User: The target is a DUF2197 domain-containing protein from Chloroflexota.

Target sequence: MHVRCTYCRQSNNLSRDFMVQAVAEAQEQKLKYFKVECINCRKLIKVPVSQMKRYVPDLPAQAEEDTA

Starting antibody Fv, numbered sequentially along each chain: VH: QVQLVESGGGVVRPGRSLRLSCAASGFTFSFYAMNWVRQAPGKGLEWVAYITYDGYNKYYRDSVKGRFTISRDDSKNTLYLQMNSLRTEDTAVYYCARNLSQQRDDGDYQTGLDVWGLGTTVTVSS VL: DIVMTQSPLSLSVTPGEPASISCRSSQSVVDSSGDNRLDWYLQKPGHSPQLLIYLASNRASGVPDRFSGSGSGTEYTLKISRVEAEDVGVYYCMQSVTNPNTFGQGTKLEIK

Computed backbone of the complex, before any changes:
């Protein structure tokens, strides 16, 4: 997922693994935005958690349920 | 508790290589950009290298560019500095340091090296 | 590279008295959104550096309120309202507005 810095316009790429961890952290702490340091200007970019969720699997919480 | 611990320093001759490691614990390593900072004996602090949180972009001071490589392995919570073609002026204590990053209100500021390791000593002498 | 110049380079202070350290940059360290990208660090004898102040005026977690930072543009000041014995060490300013990041040369604070 690419996010453009609102301060210096640098494109920042969020990997799937990063977004999985960020969504899990944001859900645990009930955050609407997850703040990411821009790779160029180092200011925090506020990324909507709902936007990142589109790129990750459902249910990072435990997942593998053994109902069988 | 948040902690950084460097290792891999030693005494080597000029032209040799060393790899420094920095083990991180107590925080989600993949959320943070990381730095190496060095201090020659009796001298001040000198920034060496920086790697973005995603590991994709790397920046170096000119005197080490082409010789040093910063890298990270987020699965091991470890930052690395590969130092090739070492010179006597690379002699220093090397610190790893984390950029400040906070998800909560009053901690929204994002600059500063808020966590430092204890340092590992590199001595390059003939 | 942005050159950071500290003054004084050495400071000897009677316990309980104030201290002031200045840091001047060769060009502005204000970023495009108006933030002063200037930090202050203390390195106590035999220890790693520790962050005191970030963004010119914000105290890091656990730093006593006798430490304060101010300034803008190219001139910044760290003040200690009442120096204590534990404040001994070398103080560094650092800019993070451009790569490479650069430190000042350090100010050694001693107790009289």
């Amino acid at each position: 997922m690419h996010v453009r810095c609102t301060y210096c316009r640098q494109s920042n790429n969020l990997s799937r693994d990063f977004m999985v961890q960020a969504v899990a952290e944001a859900q645990e702490q009930k955050l609407k935005y997850f703040k990411v340091e821009c790779i160029n200007c180092r200011k925090l970019i506020k990324v909507p958690v709902s936007q990142m969720k589109r790129y990750v699997p459902d249910l990072p919480a435990q997942a593998e349920e053994d109902t069988a | 508790q948040v902690q950084l611990v460097e290792s891999g320093g030693g005494v080597v001759r000029p032209g040799r290589s060393l790899r420094l490691s920095c083990a991180a614990s107590g925080f989600t390593f993949s959320f943070y950009a990381m730095n190496w900072v060095r201090q020659a004996p009796g001298k001040g602090l000198e920034w060496v290298a920086y790697i973005t949180y995603d590991g994709y972009n790397k920046y170096y001071r000119d005197s080490v560019k082409g010789r040093f490589t910063i890298s990270r392995d987020d699965s091991k919570n470890t930052l690395y500095l590969q130092m090739n073609s070492l010179r006597t002026e690379d002699t220093a204590v090397y610190y790893c340091a984390r950029n400040l990053s906070q998800q909560r209100d009053d901690g929204d500021y994002q600059t500063g090296l808020d966590v430092w390791g204890l340092g590992t000593t590199v001595t390059v002498s003939s | 590279d942005i050159v950071m110049t500290q003054s004084p380079l050495s400071l000897s202070v009677t316990p309980g008295e104030p201290a002031s350290i200045s840091c001047r940059s060769s060009q502005s360290v204000v970023d495009s959104s108006g933030d002063n990208r200037l930090d202050w660090y203390l390195q106590k004898p035999g220890h790693s550096p520790q962050l005191l102040i970030y963004l010119a005026s914000n105290r890091a977690s656990g730093v006593p309120d006798r430490f304060s930072g101010s300034g803008s543009g190219t001139e910044y000041t760290l003040k200690i309202s009442r120096v204590e014995a534990e404040d001994v060490g070398v103080y560094y300013c650092m800019q993070s507005v451009t790569n490479p990041n650069t430190f000042g040369q350090g100010t050694k604070l001693e107790i009289k």

Expert: Every structure and binding outcome here is a computed prediction, not a measurement.

User: The first round is H:S30R, with H: and L: marking the antibody chains and target residues unprefixed. The serine hydrogen-bonds to Q21. Is this variant worth pursuing?

Expert: Not for binding, which is predicted to stay about the same. Arginine keeps that bond and rests against Q21, while H:T28 bonds to E25, without evident benefit. The start remains the working design.

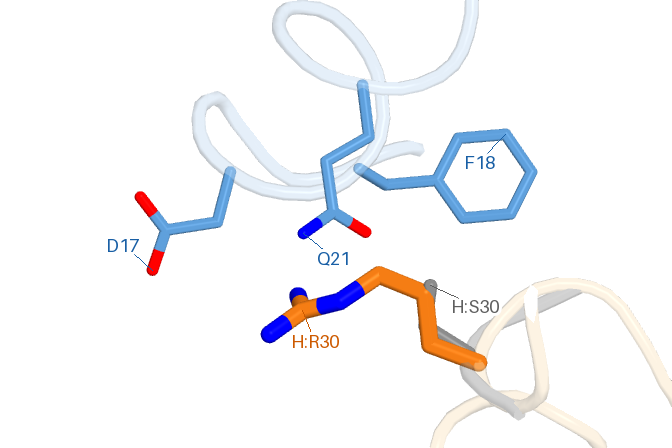
H:S30R near D17, F18 and Q21, with the old side chain gray, the new orange and target residues blue. Dashes in these pictures mark polar contacts in a single prediction; the discussion ignores those that don't recur across predictions.

User: H:S30R/L:N99R also replaces an asparagine that grazes R42. Is the interaction likely to be reinforced?

Expert: No, likely left as is, so neither swap stays. H:R30 contacts D17 and Q21, L:R99 bonds to the N40 backbone, H:N99 to E37, and the L:S96 backbone to R42. Repulsion between L:R99 and R42 may offset these gains.

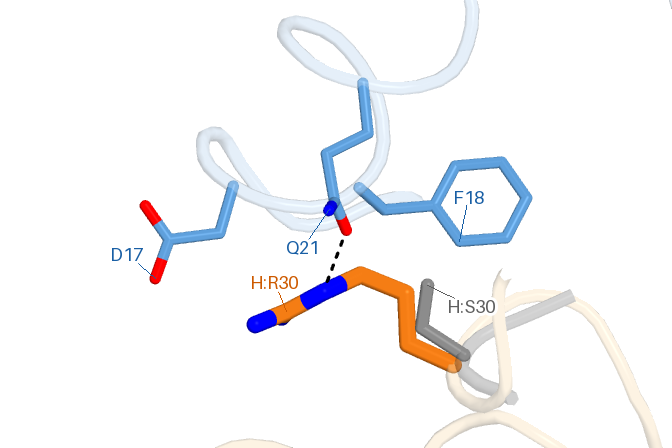
H:S30R beside D17, F18 and Q21.

User: H:D108 brushes L44, and L:S32 has no lasting contact. Does H:D108K/L:S32L make a weaker binder?

Expert: Yes, weaker in the prediction. No reliable pose emerges, so contacts cannot explain why.

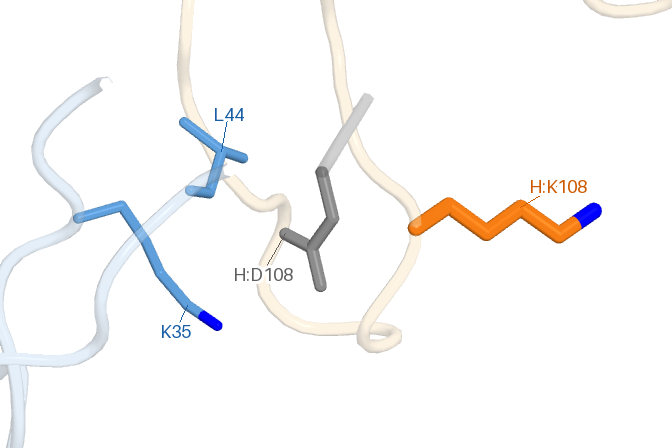
H:D108K with K35 and L44.

User: H:Q103 lies against L31, F34 and K35 and bonds to the K35 backbone. L:R37 bonds to the C41 backbone, near K43. Is H:Q103D/L:R37D worth pursuing?

Expert: No, it is predicted to bind worse. Its placement is uncertain, though either swap could cost a backbone bond.

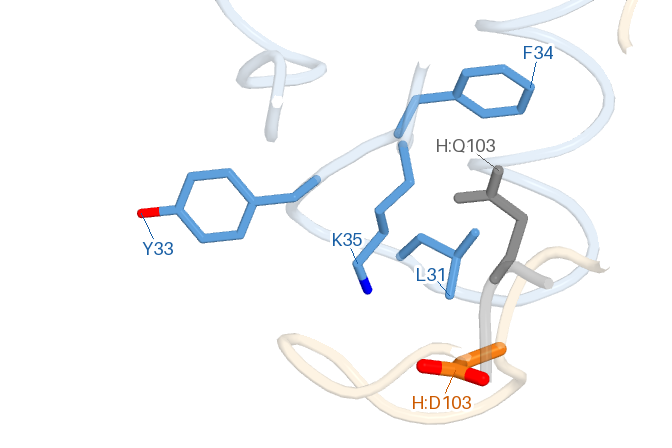
H:Q103D with L31, Y33, F34 and K35.

User: Is L:N99R alone, replacing that faint R42 contact, likely to reinforce the interaction?

Expert: No, likely to undermine it. There is no dependable pose, but positive charge near R42 may be unfavorable in this setting.

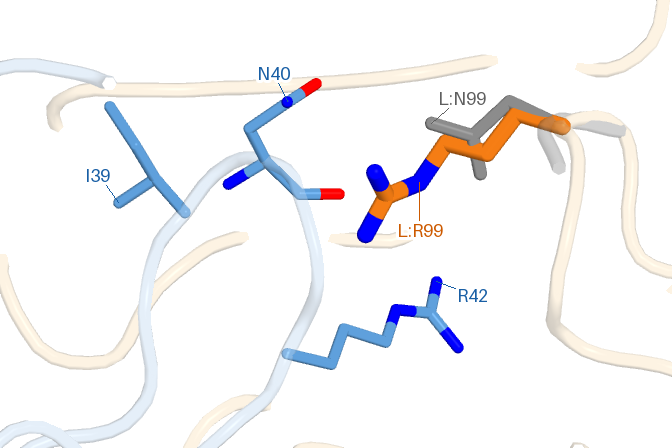
L:N99R laid onto the earlier design's pose, near I39, N40 and R42.

User: H:Q103K/L:N101W replaces the glutamine holding the K35 backbone and an asparagine skimming R42. Does it weaken binding?

Expert: Yes, modelled binding is weaker. The pose is unresolved; lysine might repel K35, or tryptophan might crowd R42.

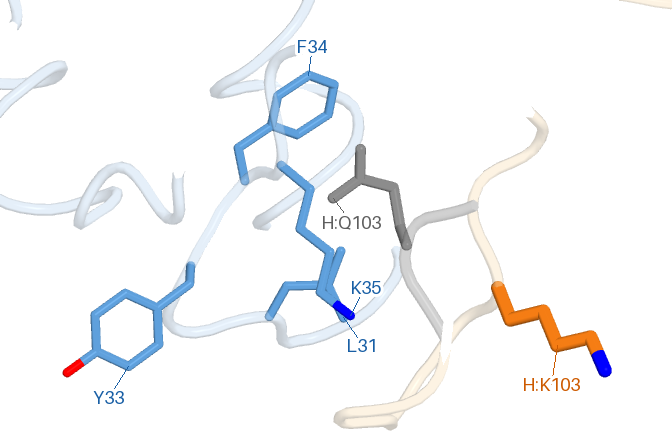
H:Q103K with L31, Y33, F34 and K35.

User: H:Q110 rests on E37 and L44, and H:D108 just reaches L44. Is H:D108N/H:Q110Y worth pursuing?

Expert: No, expected binding is worse. Without a trustworthy structure, the cause stays open.

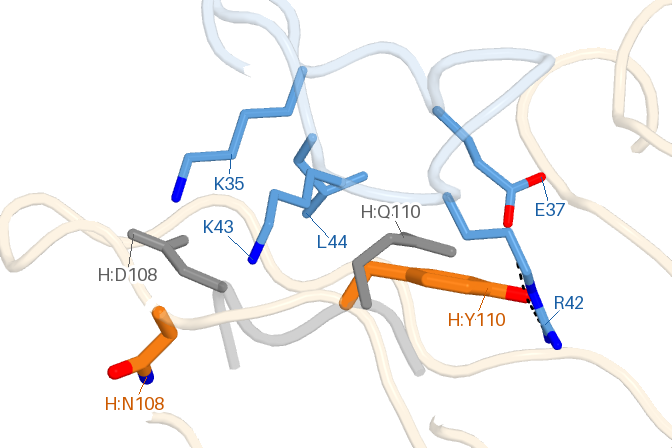
H:D108N/H:Q110Y among K35, E37, R42, K43 and L44.

User: H:T52 sits against I39. Is H:T52W likely to reinforce the interaction?

Expert: No, it is likely undermined. The antibody cannot be placed reliably, perhaps because tryptophan is too large for the space beside I39.

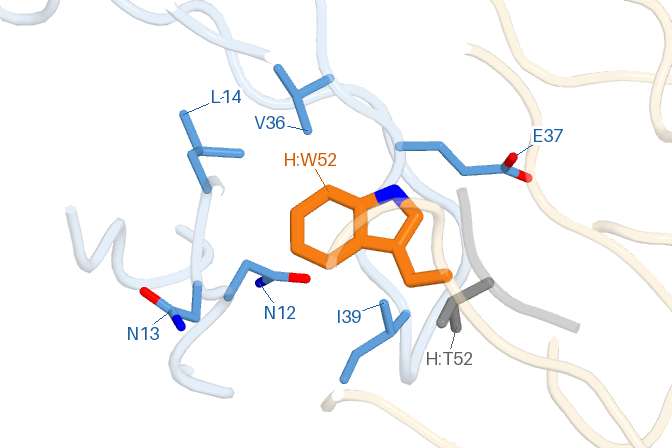
H:T52W near N13, L14, V36 and I39.

User: H:Q103Y/H:R104Y changes the glutamine on L31, F34 and K35, plus an arginine grazing Q29, L31 and K35. Is this a weaker binder?

Expert: Yes, it is predicted to be weaker. No clear pose results; two aromatic rings may fit this part of CDR-H3 poorly.

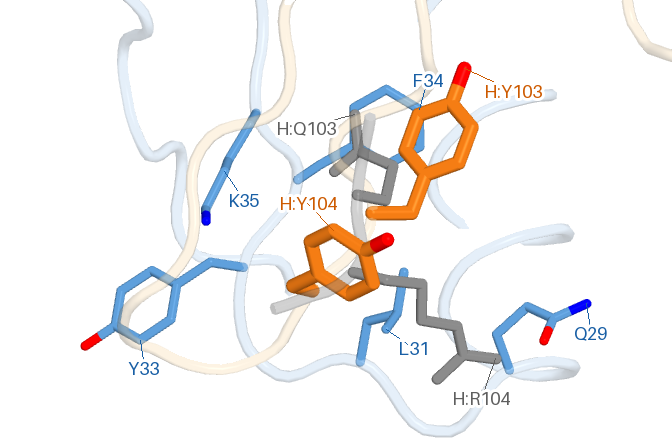
H:Q103Y/H:R104Y with Q29, L31, Y33, F34 and K35.

User: H:S101 has no stable contact, and L:N101 hardly reaches R42. Is H:S101L/L:N101D worth pursuing?

Expert: Yes, it is predicted to bind far better and becomes the working design. H:L101 meets L44, L:D101 forms a salt bridge with R42, and H:N99 bonds to E37. Both hydrophobic contact and charge pairing plausibly help, though their shares cannot be separated.

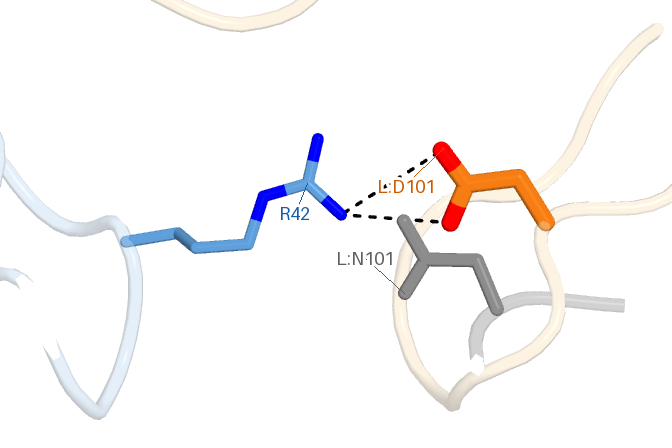
L:N101D beside R42.

User: On this background, is H:S30R, replacing the serine bonded to Q21, likely to reinforce the interaction?

Expert: Yes, likely reinforced, and the swap is kept. Arginine retains the bond and lies along D17 and Q21, while H:T28 bonds to E25 and H:D108 pairs with K46. Since it was neutral earlier, its benefit seems to depend on the surrounding interface.

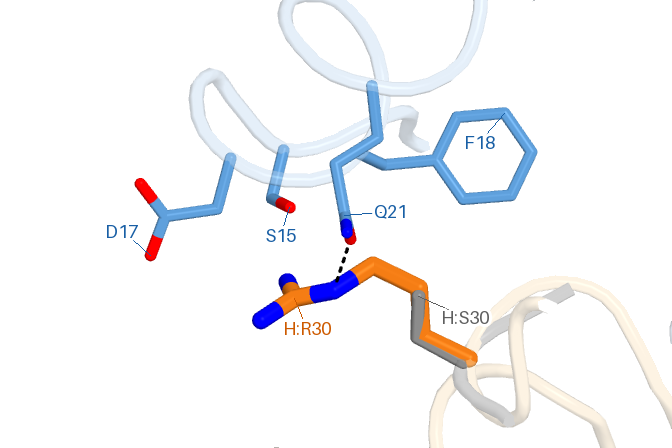
H:S30R with S15, D17, F18 and Q21.

User: H:Q102 lightly touches K35. Does H:Q102D weaken binding?

Expert: No, computed binding is essentially unchanged, and the working design stands. H:D102 bonds to K35 through its backbone, which probably needs no particular side chain, and H:Y56 meets I39.

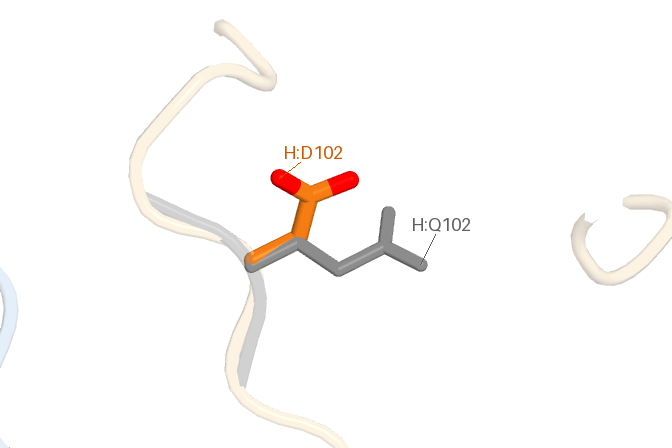
H:Q102D, with no target residue close enough to draw.

User: H:N57 bonds to the I39 backbone, and H:D108 now bridges to K46. Is H:N57S/H:D108L worth pursuing?

Expert: No, predicted binding is far worse. The pose is unreliable, but leucine cannot form the salt bridge, and serine may be too short to reach I39.

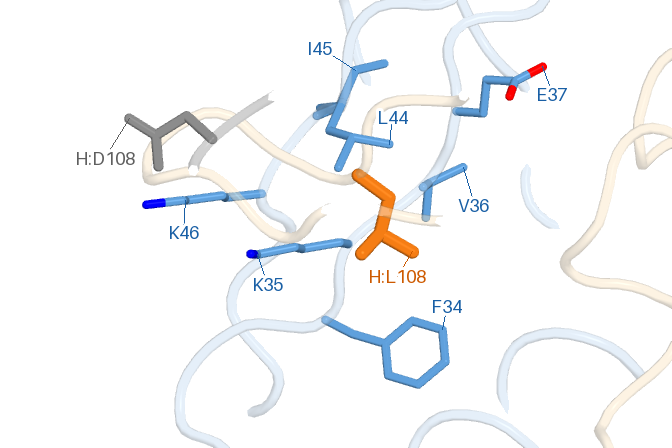
H:D108L laid onto the earlier design's pose, near K35, E37, L44 and K46.

User: H:N99 bonds to E37, and H:Q110 leans on L44. Is H:N99D/H:Q110K likely to reinforce the interaction?

Expert: No, it is likely undermined severely. H:D99 pairs with R42 and H:Y109 meets L44, but H:K110 has no lasting contact, and the links from H:D108 to K46 and L:S33 to K43 disappear. Those losses, or an acid beside E37, may outweigh the gains.

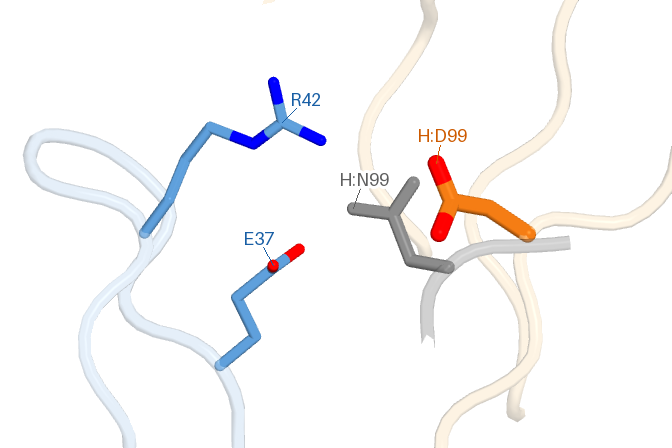
H:N99D with E37 and R42.

User: L:D35 forms a salt bridge with K43, while L:N99 now lacks a stable contact. Does L:D35L/L:N99R make a weaker binder?

Expert: No, a stronger one by prediction, and it becomes the working design. L:L35 leaves K43, which L:S32 picks up. L:R99 bonds to the N40 backbone and lies against R42 despite their like charges. H:R30 gains a salt bridge to D17 and H:N99 settles against E37, while H:N57 loses its I39 bond. L:D101 may now make the arginine tolerable by balancing R42, but neither swap is isolated here.

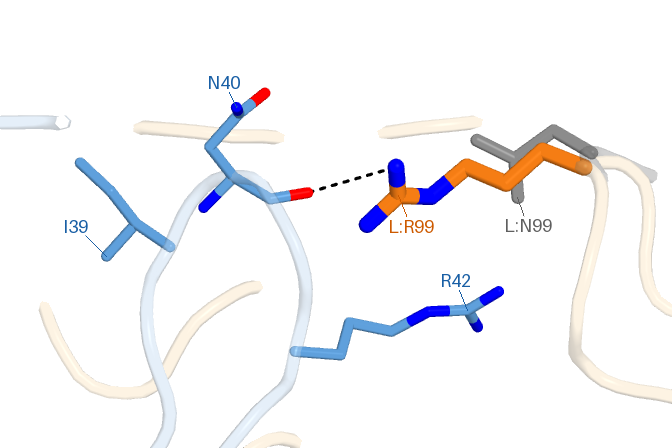
L:N99R with I39, N40 and R42.

User: H:R30 engages D17 and Q21, while H:Y50 bonds to E37 and rests on R42. Is H:R30H/H:Y50K worth pursuing?

Expert: Not for binding; the prediction is about level, so neither stays. Histidine keeps the Q21 bond and touches D17 and F18, without the salt bridge. Lysine pairs with E37 but sits near positive R42, and H:N99 loses E37. Gains and losses may cancel.

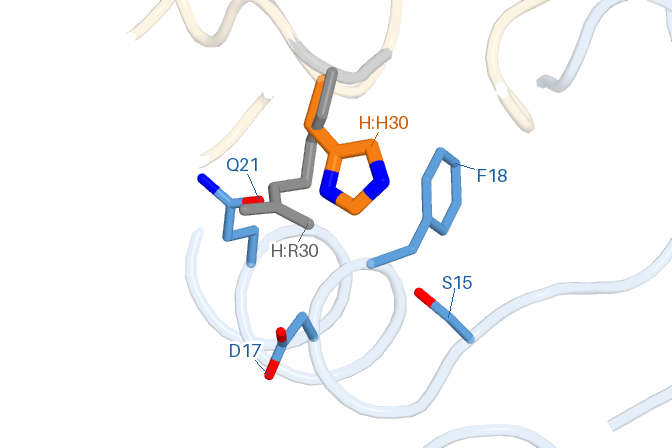
H:R30H with S15, D17, F18 and Q21.

User: H:Q103N shortens the side chain lying on L31, F34 and K35. Is that likely to reinforce the interaction?

Expert: No, likely to undermine it greatly. Asparagine keeps F34 and the K35 backbone bond but misses L31. The H:R30 bridge to D17 and the H:L101 contact with K35 also go, although H:N57 regains its I39 bond. Glutamine's extra reach appears important.

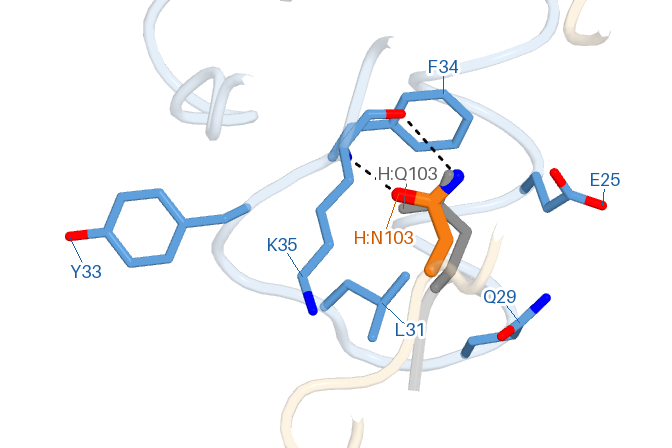
H:Q103N with E25, Q29, L31, Y33, F34 and K35.

User: The H:Q102 backbone now bonds to K35, and L:N58 has no regular partner. Does H:Q102D/L:N58K weaken binding?

Expert: No, modelled binding is about the same, and the pair is set aside. The backbone bond persists and L:K58 finds no partner. New bonds from H:N57 to I39 and H:R104 to Q29 bring no evident gain.

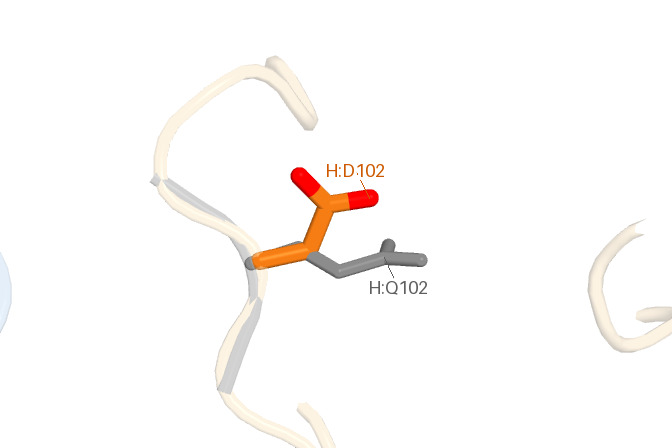
H:Q102D, with no target residue near enough to show.

User: Which design is best overall?

Expert: H:S30R/H:S101L/L:D35L/L:N99R/L:N101D, which has a confidently modelled interface and is predicted to bind far better than the start.

Its sequence: VH: QVQLVESGGGVVRPGRSLRLSCAASGFTFRFYAMNWVRQAPGKGLEWVAYITYDGYNKYYRDSVKGRFTISRDDSKNTLYLQMNSLRTEDTAVYYCARNLLQQRDDGDYQTGLDVWGLGTTVTVSS VL: DIVMTQSPLSLSVTPGEPASISCRSSQSVVDSSGLNRLDWYLQKPGHSPQLLIYLASNRASGVPDRFSGSGSGTEYTLKISRVEAEDVGVYYCMQSVTRPDTFGQGTKLEIK

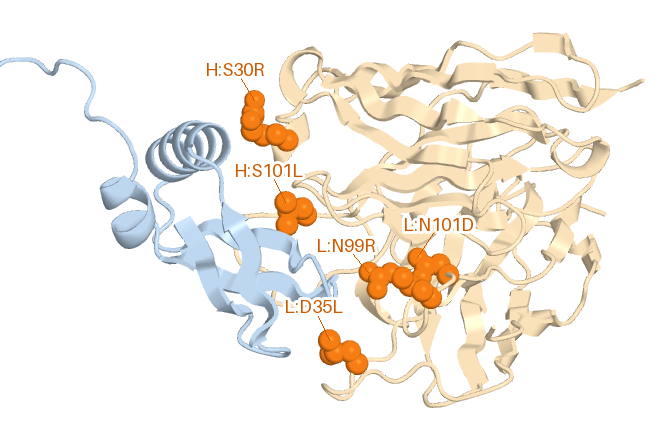
The whole final complex, with the target pale blue, the binder pale orange and side chains differing from the start as orange spheres.

User: What does this target want from a binder?

Expert: The predictions favor an acid at L:101 facing R42 together with leucine at H:101 near K35 and L44. With those present, they favor arginine at H:30 for D17 and Q21, and L:R99 reaching the N40 backbone, accompanied by L:L35.

They also favor keeping glutamine at H:103 across L31, F34 and K35, and compact threonine at H:52 against I39. Paired swaps suggest retaining the acid H:D108 for K46 and the neutral amides H:N99 and H:Q110 for E37 and L44. Aromatic H:F31 and H:Y53 cover the hydrophobic surface around F18, though neither is varied.

They disfavor shortening H:Q103, adding bulk at H:52 and introducing L:R99 alone into the starting design. A new salt bridge is no guarantee of better predicted binding when established contacts are lost along with it.